# Reading a minibinder's interface with a Pseudomonas CdiI protein

The target is a CdiI immunity protein domain-containing protein from Pseudomonas.

Target sequence: MNTEFPELHDFFGAYFHQDWSAEHESAEQVLEAFLAESDVEILKAVQQELSILLGKKKNELELKEYLLKELSCYYSYWNTWEAGEVWLRHIASRLNFTIDSLC

Starting binder sequence: SISPEPKQLWSLLKKLYRLFPEVQEAGEYDPEQEKEFEEIKEEIKKTAREYIKTGEKDTSYDEVIEKFDIAEKRMKEALEKKKKEKKEKKQ

Here is the predicted structure of the unmutated complex.
Amino acid sequence: MNTEFPELHDFFGAYFHQDWSAEHESAEQVLEAFLAESDVEILKAVQQELSILLGKKKNELELKEYLLKELSCYYSYWNTWEAGEVWLRHIASRLNFTIDSLC
Amino acid sequence: SISPEPKQLWSLLKKLYRLFPEVQEAGEYDPEQEKEFEEIKEEIKKTAREYIKTGEKDTSYDEVIEKFDIAEKRMKEALEKKKKEKKEKKQ
């Protein structure tokens, strides 16, 4: 559960929480807020855990269930993204860019 | 009585998640961090008491409280581990 990926759990659970759409107009705005509000050490921790999660090569059903139940993600990414892996690699790309700009 | 909006509770949880990595890296709270943590904790507890009085079922309140409890437990364990590691290195 959250003991394996505590930083991902905190990220998804606090930013893509049950009421996220009342705070932001879109999922991209949620991601932008996280990137803007977090110091680089938090961003690096999330980046590292996300890389490990992607490396496990979960299939789409496994990944969806993991995101929603284990990481407390309330964002219905499948309405916009072809697969959870595609969305997660987008997040990883945004993390890489942001971390590079801060270092 | 009027209950805080769930948005306010989520904001408190975000503050906690930003505070804890700093405390964990240092291995201890400094006085300002301890004050901030206690203020967040008290506000969440106050909201929980008010929510119970309403008799309403709102999963957002339950989830924030659950996540706070998980994060607090995780932090206590991390600080105990860091303290133990410091003692072992001094030996």

Every structure and every effect on binding described here comes from a computer prediction of the interface, not from measurement.

## The target's N-terminus and the patch around its Asp39

The first step is Ile70→Glu in binder helix 3, where the isoleucine only grazes target Asn2. With this swap, predicted binding goes up, and the variant becomes the baseline for further swaps. Glu70 just brushes target Met1, while binder Arg74 settles against Met1 and binder Ser60 against target Gln18. A charged side chain may suit this rim better than a poorly buried hydrophobic one.

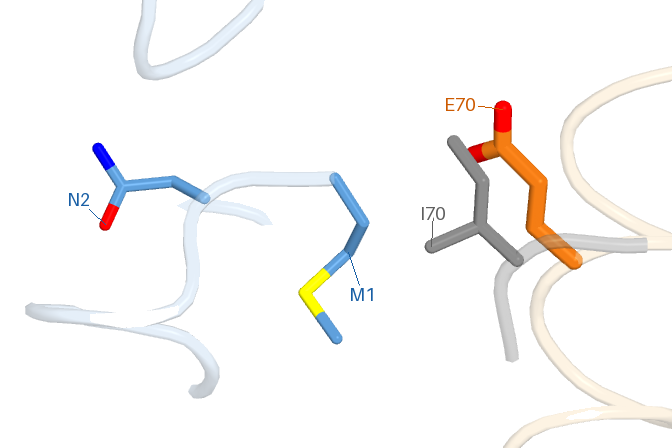
Ile70→Glu, with the old side chain in gray, the new one in orange, and target Met1 and Asn2 in blue. Dashes in these pictures mark polar contacts in a single prediction; the text goes by what most predictions agree on, which may be fewer bonds.

Glu25→Arg reverses a charge in binder helix 1, at a residue with no lasting target contact. Against the baseline, the variant wins on predicted affinity and is carried forward. Arg25 forms a salt bridge with target Asp39 and lies against target Glu41, though the packing just gained by Ser60 and Arg74 disappears. The likely benefit is a positive charge facing an acidic patch.

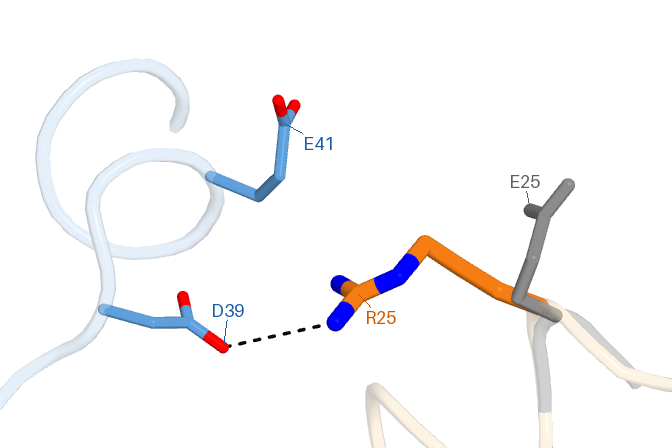
Glu25→Arg beside target Asp39 and Glu41.

## Along binder helix 1

Trp10→Ser removes a binder ring that rests on target His17 and Asp19 and hydrogen-bonds to both. This binder is predicted to bind far more weakly than the baseline, so tryptophan stays. The variant cannot be placed reliably on the target, perhaps because serine covers so little of the surface the ring occupies.

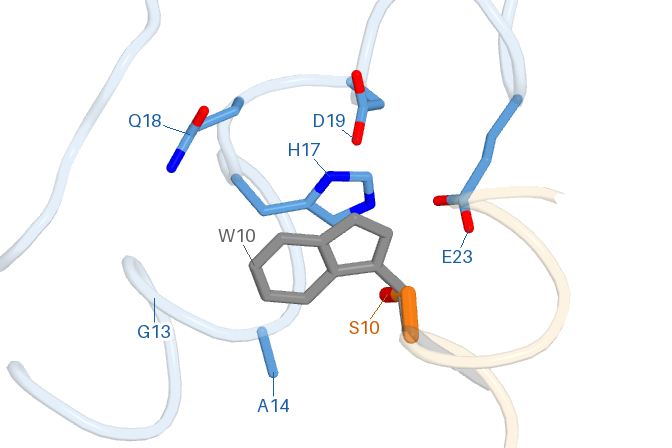
Trp10→Ser laid onto the earlier design's pose, with target residues including His17 and Asp19.

Pro21→Arg replaces a binder proline that leans on target Ile42. In the modelled complex, the variant binds more favorably and becomes the baseline. Arg21 keeps the Ile42 contact, lies along target Glu7, and forms salt bridges with target Glu7 and Asp10; binder Arg74 also regains target Met1. Charge pairing probably drives the gain, and removing a proline from a helix may help too.

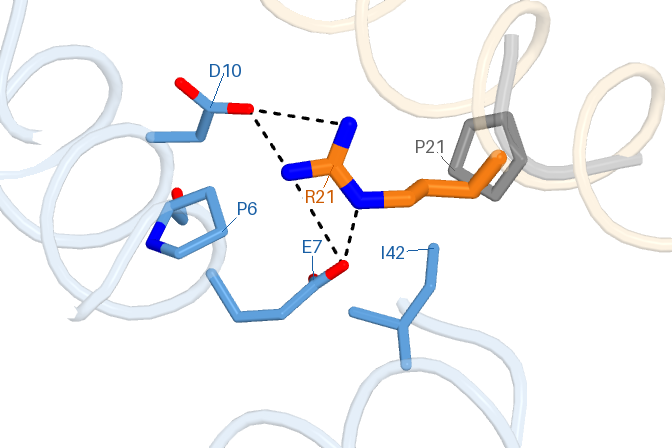
Pro21→Arg among target Pro6, Glu7, Asp10 and Ile42.

Next is Lys14→Leu, at a binder lysine that lies across target Ala14 and Tyr15 and forms a salt bridge with target Glu23. What the swap does is sharply reduce predicted binding, and it is dropped. No dependable arrangement of the complex emerges. Presumably a branched hydrocarbon cannot replace lysine's slender reach and charged tip beside an acidic surface.

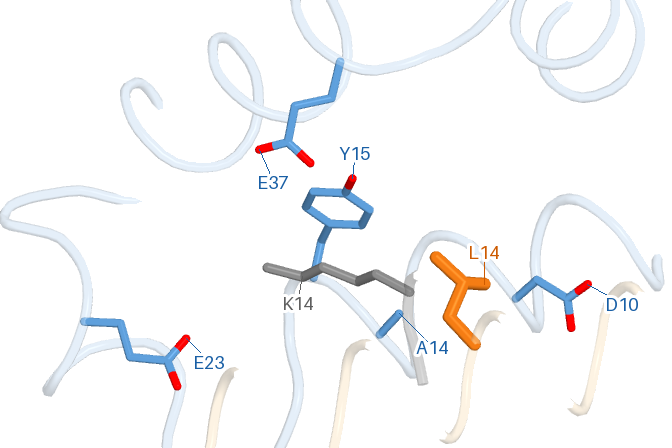
Lys14→Leu with target Asp10, Ala14, Tyr15, Glu23 and Glu37.

Trp10→Thr returns to the binder ring over target His17 and Asp19. If threonine goes in, binding is expected to fall steeply, so the baseline stands. Again the binding position is uncertain. Serine and threonine can both hydrogen-bond, which suggests that what they lack is tryptophan's broad packing surface.

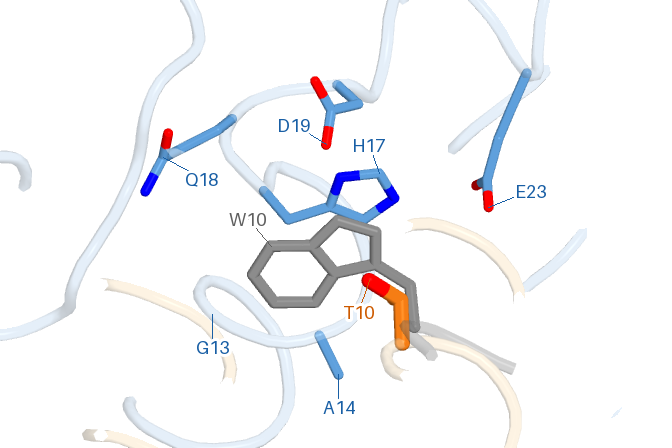
Trp10→Thr laid onto the earlier design's pose, with target residues including Ala14, His17 and Asp19.

## The binder's N-terminal end

Pro6→Asn changes a residue early in binder helix 1 that only skims target Asp19. Against the baseline, the variant wins on predicted affinity by a wide margin and is kept. Asn6 is just as loosely engaged, but its surroundings shift: binder Ile2 meets target Glu23, and binder Trp10 meets target Ala14. Meanwhile Trp10 loses its hydrogen bonds, binder Lys14 loses its salt bridge, and binder Asp58 approaches the similarly charged target Asp19. These mixed changes do not explain so large a gain; freeing the backbone from proline may let the helix seat differently.

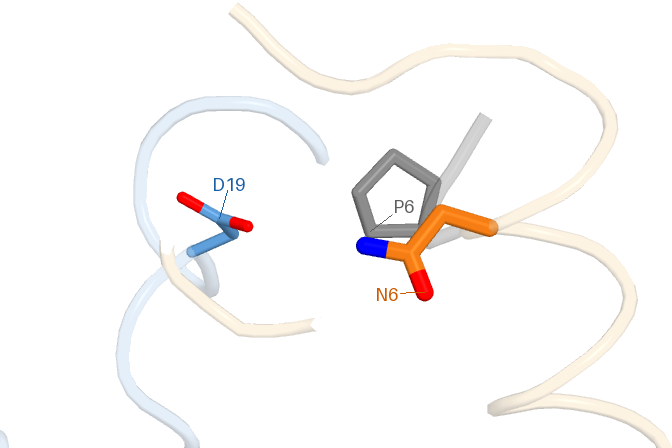
Pro6→Asn near target Asp19.

Ser1→Arg alters the binder's tip, which has glancing contact with target Asp19 and Ala22. This binder is computed to bind about as strongly as the baseline and is not adopted. Arg1 makes the same faint contacts, possibly because the chain end is too mobile to hold a salt bridge.

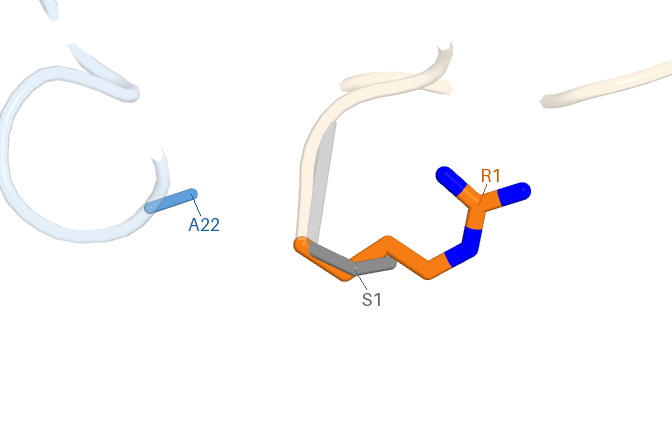
Ser1→Arg near target Ala22.

## Along binder helix 3

Glu63→Leu replaces a binder glutamate that nestles against target His17, Gln18 and Tyr74 and hydrogen-bonds to Gln18, including its backbone. In the modelled complex, the variant binds far less favorably and is set aside. Leu63 retains only the Tyr74 contact, and binder Lys7, Trp10 and Arg21 lose contacts too. Leucine cannot reproduce the hydrogen bonds, which probably help position the whole binder.

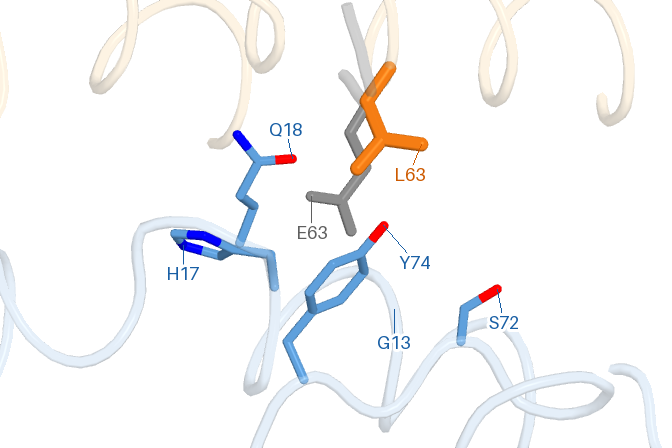
Glu63→Leu with target Gly13, His17, Gln18, Ser72 and Tyr74.

Glu63→Tyr puts an aromatic ring in place of that same partner of target Gln18. Its effect is to cut predicted binding heavily, so glutamate stays. Tyr63 touches target Tyr74 and hydrogen-bonds to target Ser72, but the same helix 1 contacts vanish, despite gains at binder Trp10, Ser60 and Lys67. A hydrogen bond elsewhere apparently cannot replace glutamate's hold on Gln18.

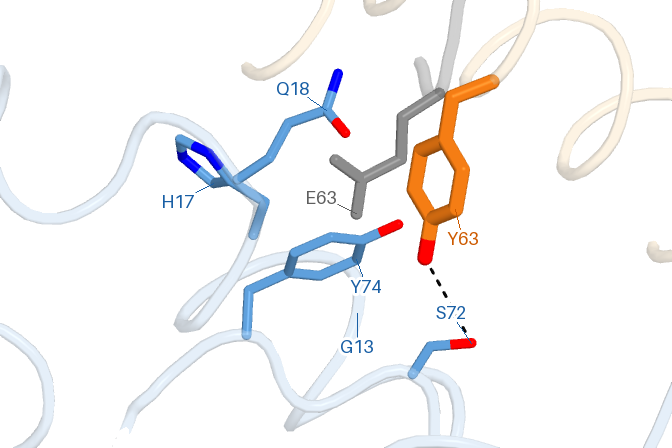
Glu63→Tyr with target Gly13, His17, Gln18, Ser72 and Tyr74.

Glu70→Asp shortens a binder side chain that by now rests on target Met1. If this swap is made, predicted binding stays roughly flat, and the baseline keeps Glu70. Asp70 still reaches Met1, while binder Lys67 shifts its packing from target Gly13 to His9. Either acid seems to serve at this rim.

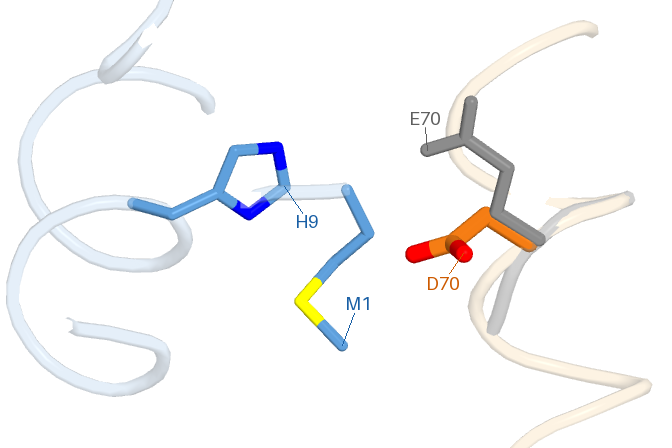
Glu70→Asp with target Met1 and His9.

## Facing the target from Glu7 to Ala14

Leu13→Phe enlarges a residue in binder helix 1 that hardly reaches target Ala14. Against the baseline, the variant loses heavily on predicted affinity and is discarded. Phe13 does press on Ala14, and binder Lys14 and Tyr17 gain contacts, but binder Ile2 comes off target Glu23 and binder Trp10 off Ala14. Leucine's shape may matter for how the helix sits.

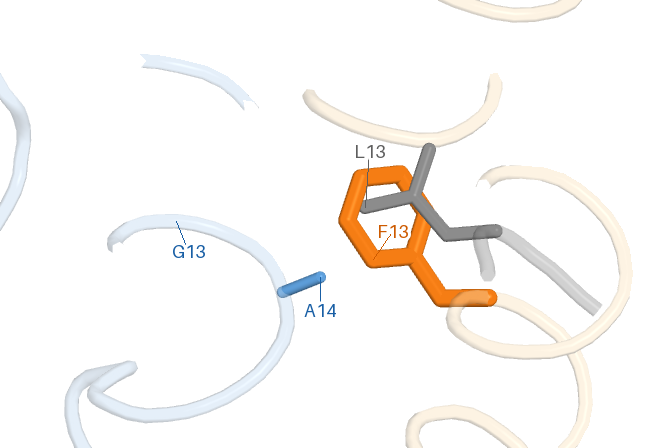
Leu13→Phe beside target Gly13 and Ala14.

Gln24→Trp, further along that binder helix, replaces a glutamine at the fringe of target Glu7. This binder is predicted to bind much more weakly, so Gln24 remains. Trp24 finds no stable partner. Binder Arg21 loses a hydrogen bond to the backbone of target Pro6, binder Arg25 its bridge to target Asp39, and binder Glu70 its contact with target Met1. The bulky ring may disturb the neighboring arginines.

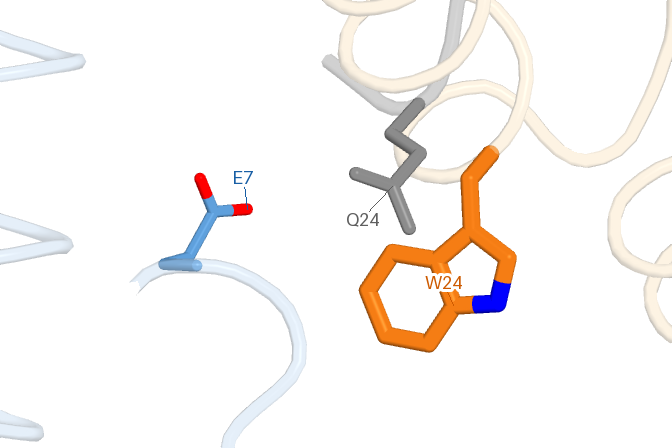
Gln24→Trp near target Glu7.

Tyr17→Phe takes the hydroxyl off a binder ring lying on target Asp10 and Ala14. In the modelled complex, the variant binds about as favorably as the baseline, which is retained. Phe17 keeps both contacts, although binder Glu70 leaves target Met1. The hydroxyl looks dispensable.

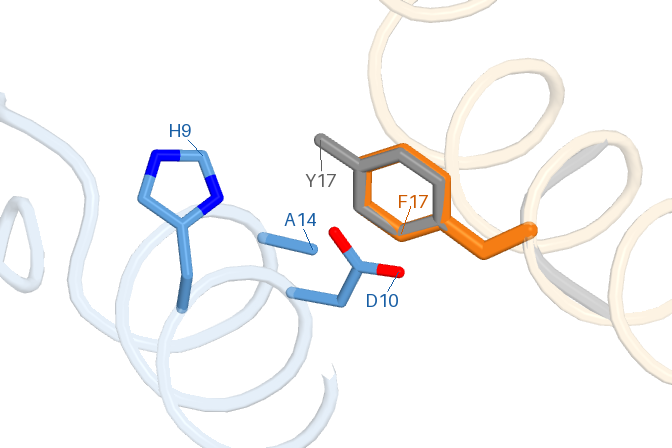
Tyr17→Phe with target His9, Asp10 and Ala14.

Tyr17→Leu removes the ring itself from over target Asp10 and Ala14. This essentially leaves predicted binding as it was, and tyrosine stays. Leu17 touches Asp10 while binder Leu13 takes up Ala14, which may compensate. Binder Lys67 and Glu70 lose their packing on target Gly13 and Met1 at no evident cost.

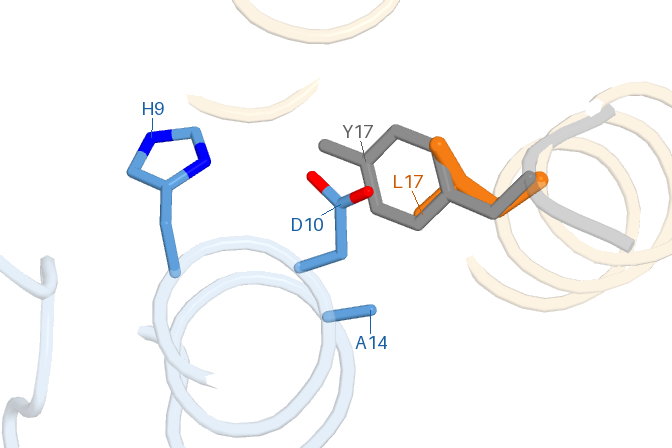
Tyr17→Leu with target His9, Asp10 and Ala14.

Tyr17→Asn offers a small polar side chain to the same target Asp10 and Ala14. With asparagine there, binding is expected to stay about level, and the baseline is unchanged. Asn17 contacts Asp10, binder Leu13 again covers Ala14, and binder Glu70 leaves target Met1. The position seems to require neither a ring nor a hydrophobic group.

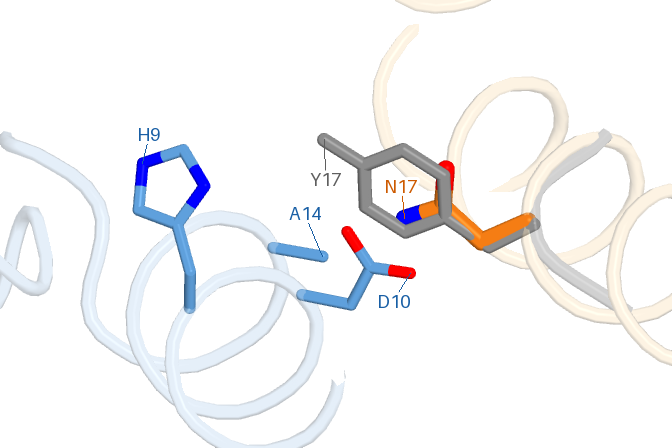
Tyr17→Asn with target His9, Asp10 and Ala14.

Leu13→Val trims the binder leucine that grazes target Ala14. Against the baseline, the variant falls far behind on predicted affinity and is not kept. Val13 has no persistent target contact, and binder Thr59 and Ser60 stop packing against target Gln18, although Thr59 and binder Trp10 gain hydrogen bonds. Since both larger and smaller replacements cost so much, Leu13 probably supports the binder's own packing.

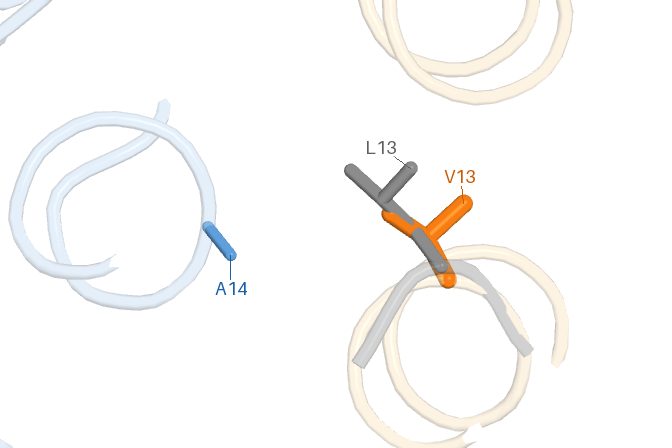
Leu13→Val beside target Ala14.

## The whole interface

The best design overall carries Pro6→Asn + Pro21→Arg + Glu25→Arg + Ile70→Glu. It is predicted to bind far better than the start, and its interface is modelled with confidence.

Final binder sequence: SISPENKQLWSLLKKLYRLFREVQRAGEYDPEQEKEFEEIKEEIKKTAREYIKTGEKDTSYDEVIEKFDEAEKRMKEALEKKKKEKKEKKQ

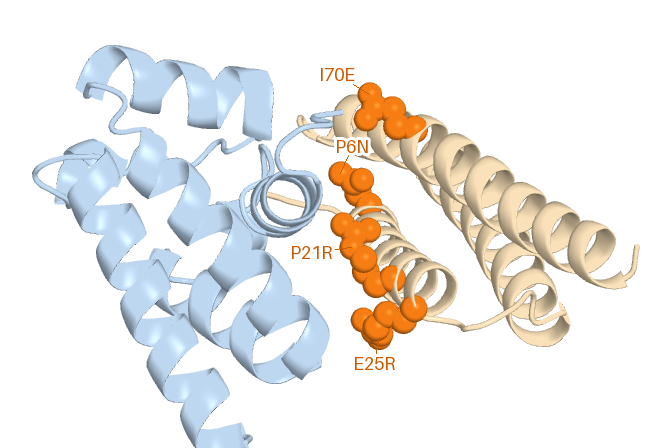
The final complex, with the target in pale blue, the binder in pale orange, and side chains that differ from the start as orange spheres.

The predictions favor a binder anchored by a broad aromatic at position 10, tryptophan against target Ala14 and His17; a long, basic lysine at 14 across target Ala14 and Tyr15; and a glutamate at 63 that hydrogen-bonds to target Gln18. They reward arginines at binder positions 21 and 25, where these reach target Glu7, Asp10 and Asp39, but are indifferent to one at the binder's tip. They also prefer asparagine to proline at binder position 6 and an acid to isoleucine at 70, while position 17 accepts varied side chains.

The binder swaps they disfavor are small polar residues at 10, leucine at 14, leucine or tyrosine at 63, and a bulky ring at 24. They likewise favor leaving binder Leu13 alone, even though it scarcely meets the target.